# Designing a helical minibinder for Spiroplasma 5-formyltetrahydrofolate cyclo-ligase

This site on Spiroplasma 5-formyltetrahydrofolate cyclo-ligase posed a problem of mixed chemistry. Loops rich in proline and tyrosine lay alongside charged side chains and the exposed backbone of the N-terminus, and a 93-residue minibinder had to meet them with two helices. All structures and outcomes here are computed predictions, and real binding may differ.

Target sequence: MSLKAKLRQKFKVLVSEFSESQKNNENQVITDWVINYLKKNNLTKIGIYNSMPNEVSTIKIVDFCLNNAIEVFVPKMCPYYSLEFYQIFENSNWEQNNPYNIKEPKELTSKVDLNDLQIIIVPILGFDDKKNRLGRGKGYYDRTLVKLSNTIKIGLAFSCQKHQEVLPIEENDVPLDFIVTGKFTL

Starting binder: QSELEKEIEALQEILKKLAEQFQKAEDELDEVMDKVDEVKEKLDEGDSDDEEELIEELAELLKEEKELEAKIDEIWEEYAKYKKQLMEAEAKQ

Structure prediction before any mutation:
Amino acid sequence: MSLKAKLRQKFKVLVSEFSESQKNNENQVITDWVINYLKKNNLTKIGIYNSMPNEVSTIKIVDFCLNNAIEVFVPKMCPYYSLEFYQIFENSNWEQNNPYNIKEPKELTSKVDLNDLQIIIVPILGFDDKKNRLGRGKGYYDRTLVKLSNTIKIGLAFSCQKHQEVLPIEENDVPLDFIVTGKFTL
Amino acid sequence: QSELEKEIEALQEILKKLAEQFQKAEDELDEVMDKVDEVKEKLDEGDSDDEEELIEELAELLKEEKELEAKIDEIWEEYAKYKKQLMEAEAKQ
């Protein structure tokens, strides 16, 4: 088993052991940070993941954006572990027609050119002090991030997902601009 | 009605088999990707007696990775096709 595989297992356990109270506290701090960042920088086009229960929640961030004239784009899984981002609205419908049973937008009418996104919010399984990201291992975000030239890259994580040493990284890995937790921001 | 119910059951069985094939191919890909990472770790350690063999092994593993990715995409496409047919059949009920 590789070091990356061992680390992914470790962080999945640490998040599962995080209490609901700890998750709720950090989710609120992270949500407030992101909303403040969007306001201060007048950002109007955001790419953001649809959070799973074991991830930092994006629900309130999305709700804020939709109620404040900020265009929200969410990922859809495409062949060869690539992502496309599609606009959602308050009345958007969702489907789970993929073999993973992951919720994706049903109406695919507004695909964004990735470089039109001003900011992208990505999920993290682990991170280090150099803002390297450990993901789930299939490379969806690695393949997406390398295509971006001017987009602000922000990762959301619980504070327990910090690795104390430098993560194993590859030459083409793209570091994030910020990593936001409920305890600190890098 | 009875013929439509038989169609729905047949489509459900096809989708179940495709989901099993998808999961098996995904598990195989995970194993190959872990082996890729292990070979890269050995190369980074710099104990070079086997370096050329490790580079050749890495190339073969990366080829296998691409082949599995293509297989997974084919299963996904087939799954989506039958899922659409199932949804159309269910809408007729």
């Amino acid at each position: 088993m590789s070091l990356k595989a061992k680390l992914r297992q470790k962080f999945k356990v640490l998040v599962s052991e995080f209490s609901e109270s700890q998750k709720n506290n950090e989710n609120q701090v992270i949500t407030d940070w992101v909303i403040n960042y969007l306001k201060k920088n007048n950002l109007t086009k955001i790419g953001i993941y649809n959070s799973m229960p074991n991830e930092v929640s994006t629900i309130k961030i999305v709700d804020f954006c939709l109620n404040n004239a900020i265009e929200v784009f969410v990922p859809k899984m495409c062949p060869y572990y690539s992502l496309e981002f599609y606009q959602i609205f308050e009345n958007s419908n969702w489907e789970q027609n993929n073999p993973y049973n992951i919720k994706e937008p049903k109406e695919l009418t507004s695909k964004v050119d990735l470089n039109d996104l001003q900011i992208i919010i990505v999920p993290i399984l682990g991170f280090d002090d150099k803002k390297n990201r450990l993901g789930r291992g299939k490379g969806y975000y690695d393949r997406t991030l390398v295509k971006l030239s001017n987009t602000i890259k922000i990762g959301l994580a619980f504070s327990c997902q910090k690795h104390q040493e430098v993560l194993p990284i590859e030459e083409n890995d793209v570091p994030l601009d910020f990593i936001v937790t409920g305890k600190f921001t890098l | 009605q009875s013929e439509l119910e038989k169609e729905i059951e047949a489509l459900q069985e096809i989708l179940k088999k495709l989901a099993e094939q998808f999961q098996k191919a995904e598990d195989e890909l995970d194993e190959v990707m872990d082996k890729v990472d292990e070979v890269k770790e050995k190369l980074d350690e710099g104990d070079s007696d086997d370096e050329e063999e490790l580079i050749e092994e890495l190339a073969e593993l990366l080829k296998e990775e691409k082949e599995l990715e293509a297989k997974i995409d084919e299963i996904w496409e087939e799954y989506a096709k039958y899922k659409k047919q199932l949804m159309e059949a269910e809408a007729k009920q």

At the start, binder helix 1 reached from the target's Pro99 and Tyr100, past Lys138, to its N-terminus. Helix 2 lay against the target loops around Tyr81 and Pro99. Each mutant was made from the best design so far, the incumbent, and its substitutions were carried forward only if it displaced that design.

## The target's N-terminus and proline loops

Changing binder Asp34 to Glu, Ala70 to Gln and Tyr79 to His weakened the modelled interaction. Glu34 preserved the hydrogen bonds to target Ser2, while Gln70 lost alanine's marginal contact with target Tyr80. His79 met target Pro99 but, unlike tyrosine, missed Asn98, so the smaller ring may have contributed.

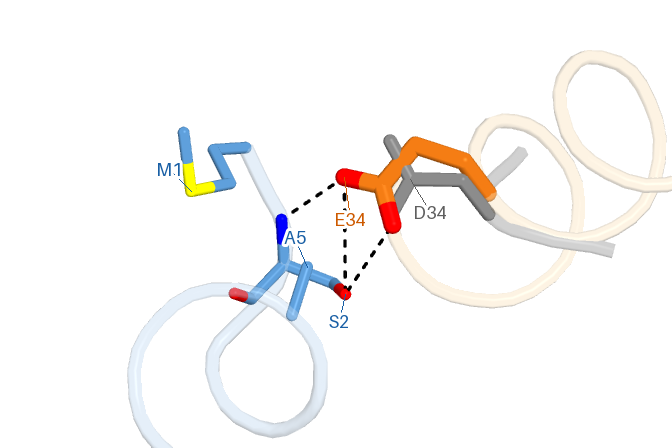
Binder Asp34 to Glu beside target Met1, Ser2 and Ala5, with the old side chain gray, the new one orange and target residues blue. Each close-up shows one of several predicted models, with close polar atoms joined by dashes; the text goes by what most predictions agree on, which may be fewer bonds.

A mutant with binder Phe22 to Tyr, Leu29 to Ala and Asp30 to Glu scored far below the starting design and could not be placed reliably. Originally, Phe22 had rested against target Pro99 and Tyr100, Leu29 had met target Tyr81, and Asp30 had paired with target Lys138. Poorer nonpolar packing was one plausible cause.

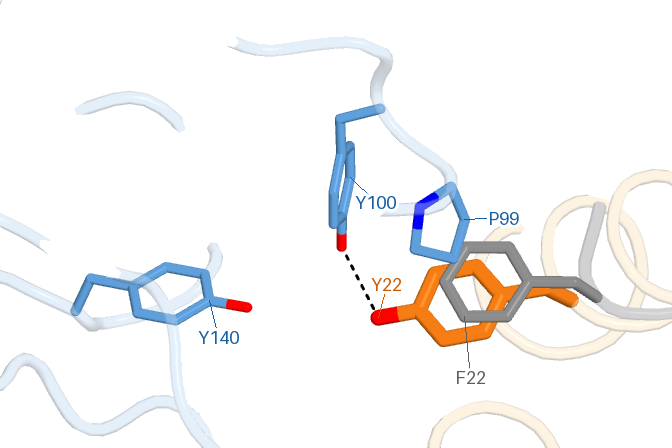
Binder Phe22 to Tyr, with target Pro99, Tyr100 and Tyr140.

Binder Glu41 to Gln with Trp76 to Pro was predicted to weaken binding greatly, leaving the pose uncertain. Glu41 had hydrogen-bonded to the backbone of target Leu3, and Trp76 had covered target Met77, Asn98, Pro99 and Tyr100. Proline was the likelier problem, since it removes that broad ring and disrupts helices.

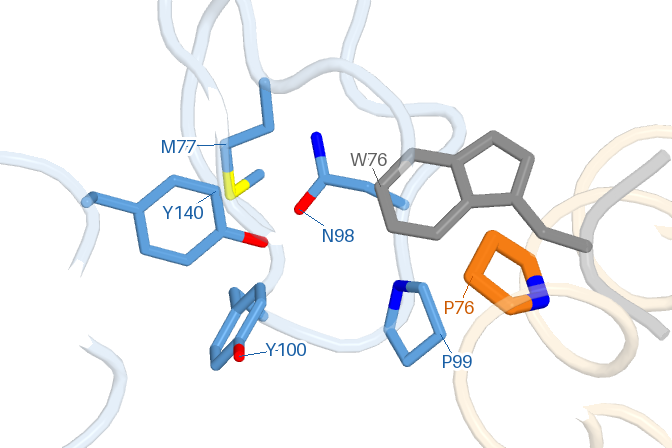
Binder Trp76 to Pro near target Met77, Asn98, Pro99 and Tyr100.

Pairing binder Glu38 to Asp with Glu41 to Gln left predicted binding about the same, and the starting design remained the incumbent. Hydrogen bonds to the backbone of target Met1 and Leu3 disappeared, and Asp38 only grazed target Ser2. Those bonds therefore seemed dispensable, which further implicated proline in the preceding mutant.

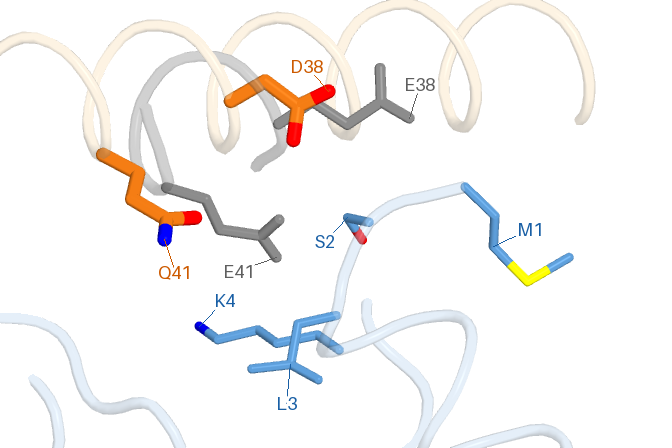
Binder Glu38 to Asp and Glu41 to Gln beside target Met1 through Lys4.

With binder Leu29 to Phe and Asp34 to Gln, the modelled interaction got stronger, and this mutant became the incumbent. Where leucine had touched only target Tyr81, phenylalanine also reached Lys138, whose long hydrocarbon stem can suit an aromatic face. Gln34 traded hydrogen bonds to target Ser2 for packing across Met1, Ser2 and Ala5. Either substitution could have supplied the gain.

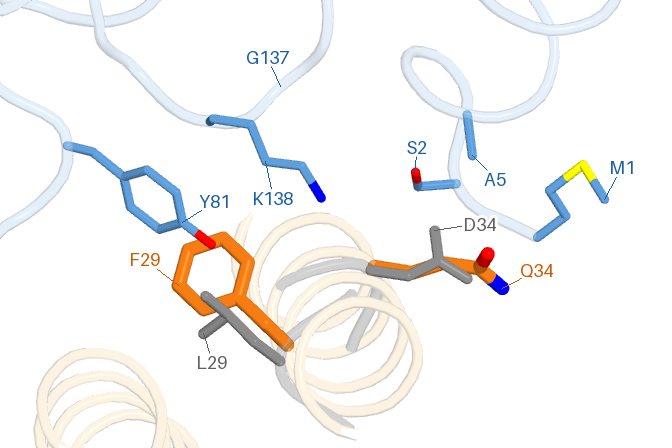
Binder Asp34 to Gln and Leu29 to Phe, with target Met1, Ser2, Ala5, Tyr81 and Lys138.

## Target Tyr81 and the charged side chains

Substituting binder Asp37 to Asn, Glu41 to Asp and Ile72 to Val gave a far poorer predicted binder with no dependable placement. Asn37 removed a negative charge that had sat near target Glu170, which in principle is favorable. Shortening the other side chains may have outweighed this, since Glu41 had reached the backbone of target Leu3 and Ile72 had leaned on target Tyr81.

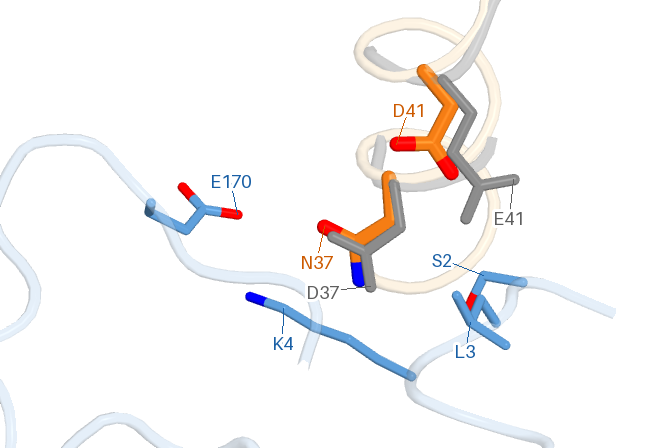
Binder Asp37 to Asn and Glu41 to Asp, overlaid on the earlier pose near target Ser2, Leu3 and Glu170.

Binder Phe29 to Arg, Lys40 to Gln and Asp73 to Leu were together expected to hurt badly. No trustworthy pose emerged, but arginine would have brought a positive charge close to target Lys138. The mutant also gave up the side chains that had formed a salt bridge with target Glu170 and a hydrogen bond to the backbone of target Tyr80.

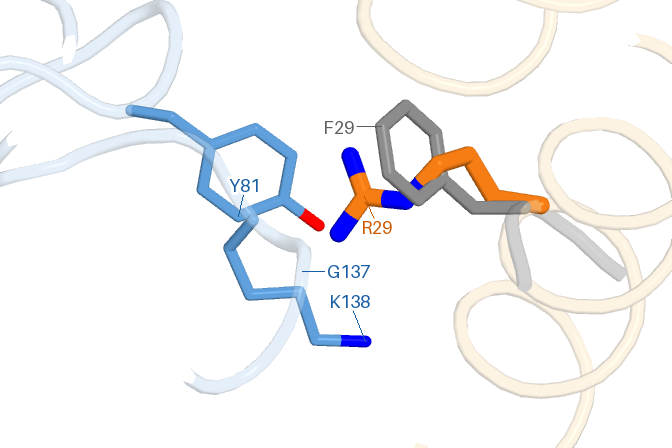
Binder Phe29 to Arg, overlaid on the earlier pose beside target Tyr81, Gly137 and Lys138.

The combination of binder Glu26 to Ile, Glu69 to Trp and Asp73 to Tyr scored far below the incumbent, with its position unresolved. Glu26 had hydrogen-bonded to target Tyr81 and Tyr100, Glu69 had paired with target Arg143, and Asp73 had bonded to the target's Tyr80 backbone. Bulky, uncharged replacements probably could not reproduce these interactions.

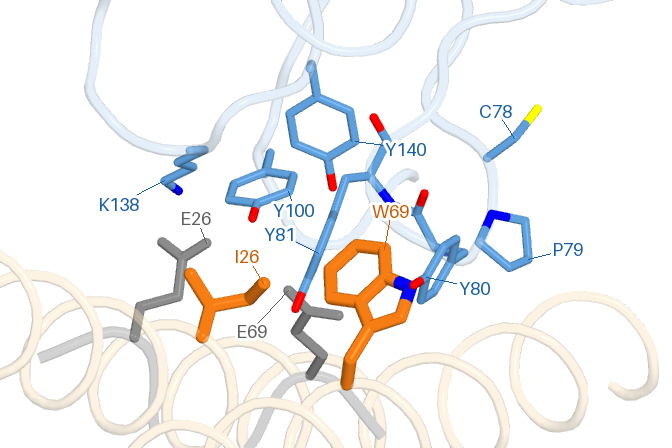
Binder Glu69 to Trp and Glu26 to Ile among target Tyr80, Tyr81, Tyr100 and Lys138.

Changing binder Glu26 to Asn and Gln34 to Ile sharply weakened the modelled interaction and left no convincing arrangement. Asparagine, although polar, may have been too short to link target Tyr81 and Tyr100 as glutamate had. Branched isoleucine might equally have fitted poorly where glutamine had met the target's N-terminus.

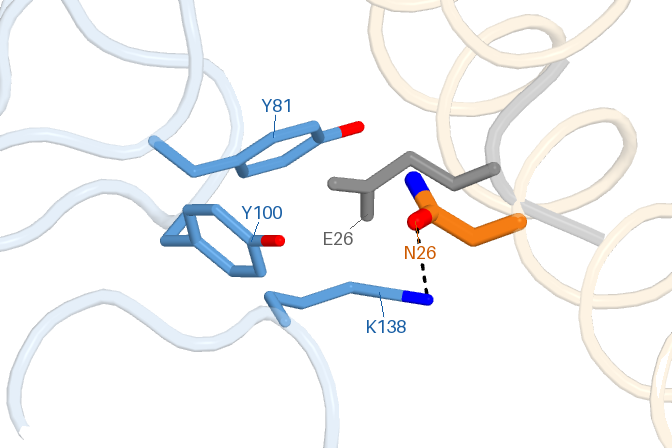
Binder Glu26 to Asn beside target Tyr81, Tyr100 and Lys138.

A mutant carrying binder Phe29 to Val, Lys40 to Gln and Ala80 to Gly was a much poorer predicted binder, and its placement was doubtful. It lacked the ring that had met target Tyr81 and Lys138, the charge facing target Glu170, and the methyl group against target Asn97. Glycine may also have loosened helix 2.

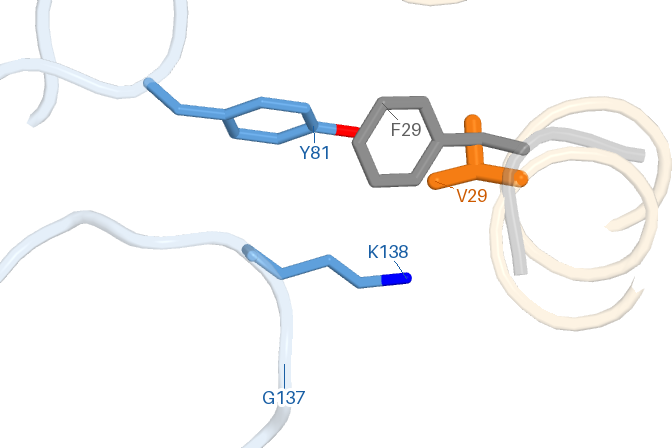
Binder Phe29 to Val, overlaid on the earlier pose near target Tyr81, Gly137 and Lys138.

## The loops facing helix 2

Binder Glu69 to Arg, Asp73 to Asn and Tyr79 to Trp were predicted to weaken binding. The pose shifted, losing the salt bridge to target Arg143 and the hydrogen bond to target Tyr80. The ring at binder position 79 moved from target Asn97, Asn98 and Pro99 to Pro53 and Ile59. Repulsion between the new arginine and target Arg143 could have driven the movement.

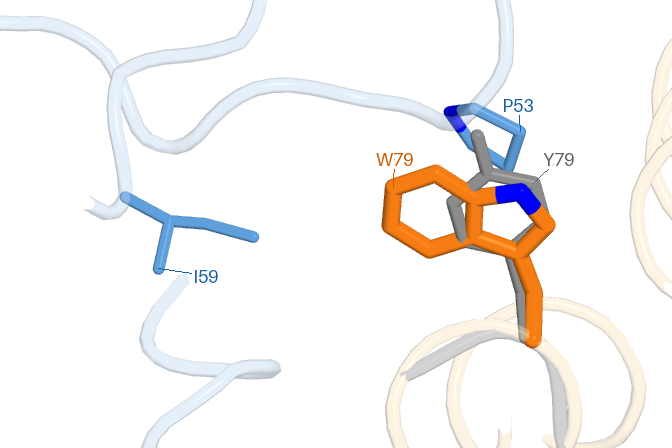
Binder Tyr79 to Trp near target Pro53 and Ile59, with the old binder overlaid on the new pose.

Binder Gln34 to Asp, Glu69 to Met and Asp73 to Ser were predicted to strengthen binding, and all passed into the incumbent. Asp34 restored the hydrogen bonds to target Ser2. Met69 gave up the salt bridge to target Arg143 but stayed against Tyr80 and Tyr81, whose rings suit a flexible nonpolar chain. Ser73 lost aspartate's hydrogen bond but nestled against target Pro79 and Tyr80, perhaps allowing a closer fit.

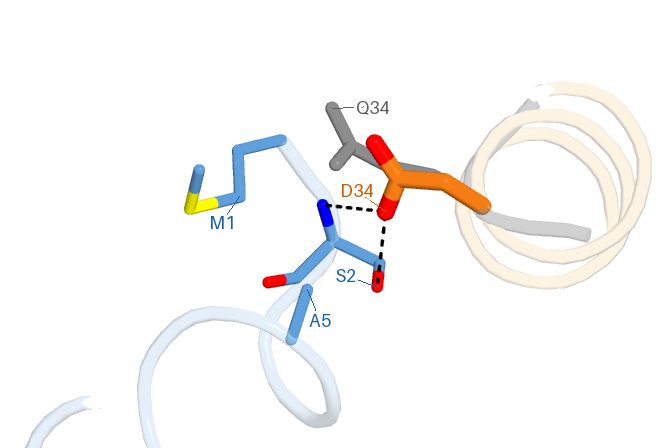
Binder Gln34 to Asp beside target Met1, Ser2 and Ala5.

With binder Trp76 to His and Tyr79 to Phe, the mutant scored about level with the incumbent and was not kept. His76 retained target Met77 and Pro99, gained Cys78, and lost Asn98 and Tyr100. Phe79 retained target Asn98 and Pro99 but lost Asn97. Smaller rings apparently sufficed here.

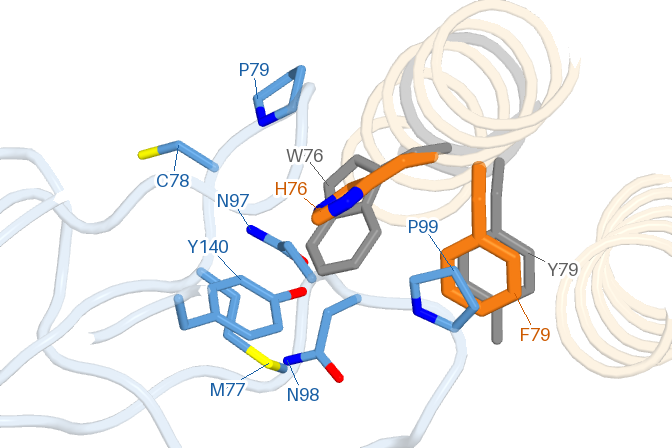
Binder Trp76 to His and Tyr79 to Phe, with target Met77, Cys78, Asn98 and Pro99.

The modelled interaction became far weaker with binder Phe29 to Leu, Glu77 to Ile and Tyr79 to Phe. In a different pose, Leu29 met target Tyr100 instead of Tyr81 and Lys138, Ile77 brushed target Glu95 and Asn98, and Phe79 lay on target Pro53. Because Phe79 had just been tolerated, losing the ring at binder position 29 was a reasonable suspect, although leucine had supported the starting pose.

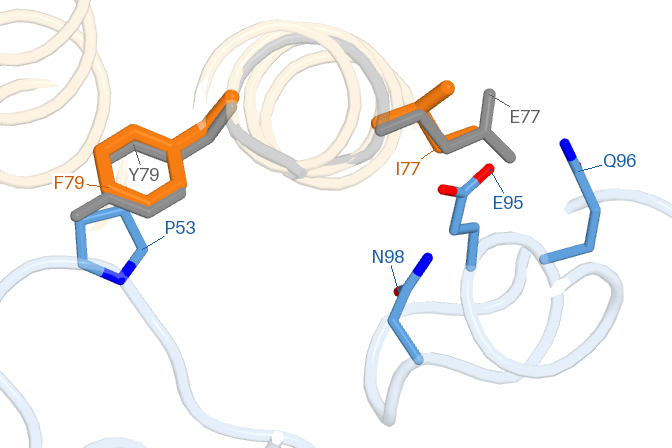
Binder Tyr79 to Phe and Glu77 to Ile near target Pro53, Glu95 and Asn98, with the old binder overlaid on the new pose.

## Both ends of the interface

Substituting binder Asp34 to Phe, Glu41 to Asp and Tyr79 to Trp was expected to hurt. Phe34 touched target Met1 and Ala5 but could not make aspartate's hydrogen bonds to target Ser2. That loss seemed the likeliest cause, since Asp41 still bonded to the backbone of target Leu3 and Trp79 kept tyrosine's partners.

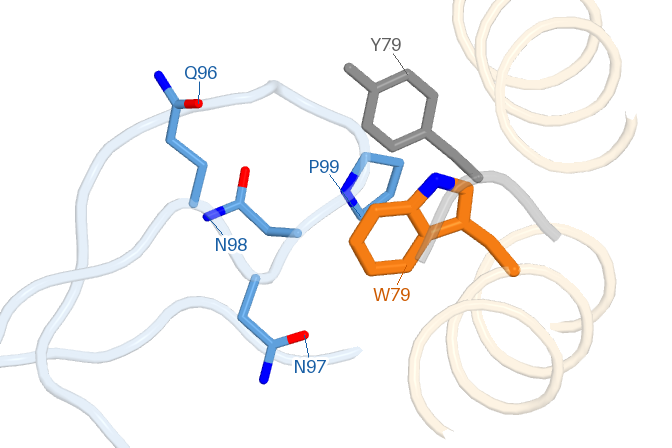
Binder Tyr79 to Trp beside target Gln96 through Pro99.

Binder Phe22 to Ile, Glu26 to Leu and Glu41 to Gln produced a far poorer predicted binder that sat differently on the target. Ile22 left target Pro99 and Tyr100 for a glancing contact with Met52, and Gln41 had no stable partner. Leu26 lay against target Tyr100 and Arg136 without glutamate's hydrogen bonds, which may have helped set the original orientation.

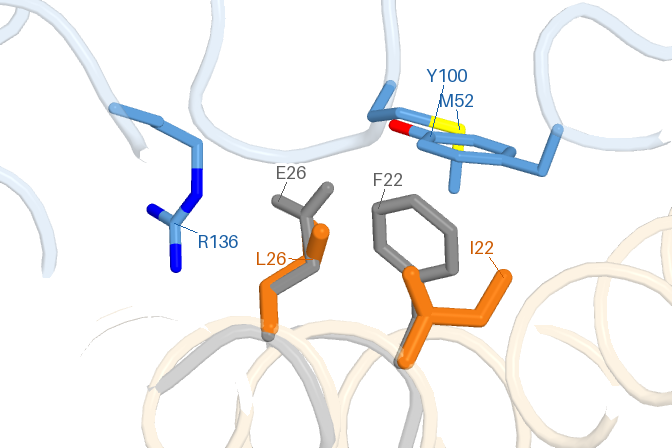
Binder Glu26 to Leu and Phe22 to Ile near target Met52, Tyr100 and Arg136, with the old binder overlaid on the new pose.

A mutant with binder Met69 to Glu, Glu77 to Ile and Tyr79 to Trp scored above the incumbent and replaced it. Glu69 recovered the salt bridge to target Arg143 while staying against Tyr80 and Tyr81. Ile77 gave target Pro79 a nonpolar partner where glutamate had hardly reached, and Trp79 covered target Asn97 through Pro99 as tyrosine had. Binder Glu26 also regained its salt bridge to target Lys138. The separate contributions remained unknown.

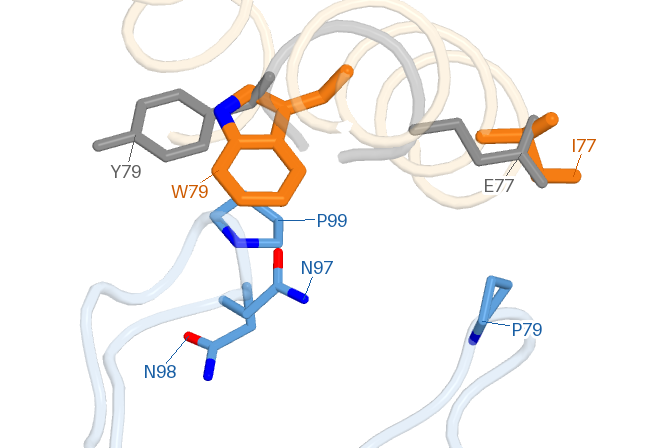
Binder Tyr79 to Trp and Glu77 to Ile, with target Pro79, Asn97, Asn98 and Pro99.

Changing binder Glu69 to Met, Trp79 to Phe and Lys83 to Ala greatly weakened predicted binding and altered the pose. Met69 moved to target Tyr100 and Ile102, Phe79 moved to target Pro53, and Ala83 lost lysine's faint contact with target Gln96 and Asn97. Met69 and Phe79 had both been tolerated earlier, so the contacts did not explain the size of the loss.

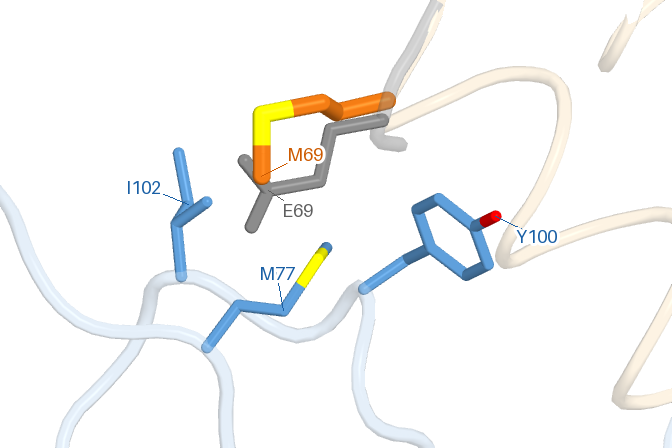
Binder Glu69 to Met near target Met77, Tyr100 and Ile102, with the old binder overlaid on the new pose.

## The whole interface

The best design differed from the start by Leu29 to Phe, Asp73 to Ser, Glu77 to Ile and Tyr79 to Trp. It was a far better predicted binder, with a confidently modelled interface.

Final binder: QSELEKEIEALQEILKKLAEQFQKAEDEFDEVMDKVDEVKEKLDEGDSDDEEELIEELAELLKEEKELEAKISEIWIEWAKYKKQLMEAEAKQ

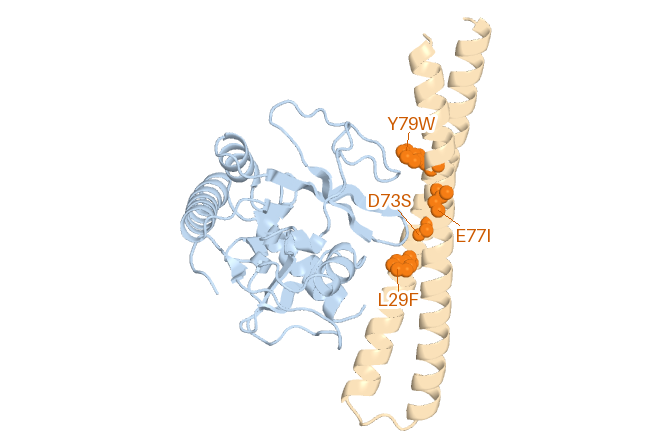
The final complex, with the target pale blue, the binder pale orange and side chains that differ from the start as orange spheres.

Because substitutions came in groups, the preferences at single positions were inferences. On binder helix 1, the predictions favored Phe22 against target Pro99 and Tyr100, Phe29 against target Tyr81, and Asp34 bonding to target Ser2. Binder Glu26 linked both target tyrosines and Lys138, and every mutant replacing it scored far lower. Binder positions 38 and 41 seemed more forgiving.

On binder helix 2, the predictions favored Glu69 facing target Arg143, though methionine served in one setting, and a small Ser73 and nonpolar Ile77 against target Pro79. They also favored rings at binder positions 76 and 79 over target Pro99, both tryptophan in the best design. They argued against proline or glycine within this helix, positive charges facing target Lys138 or Arg143, small side chains at binder position 29, and bulky hydrophobic residues at binder positions 26, 34 and 73.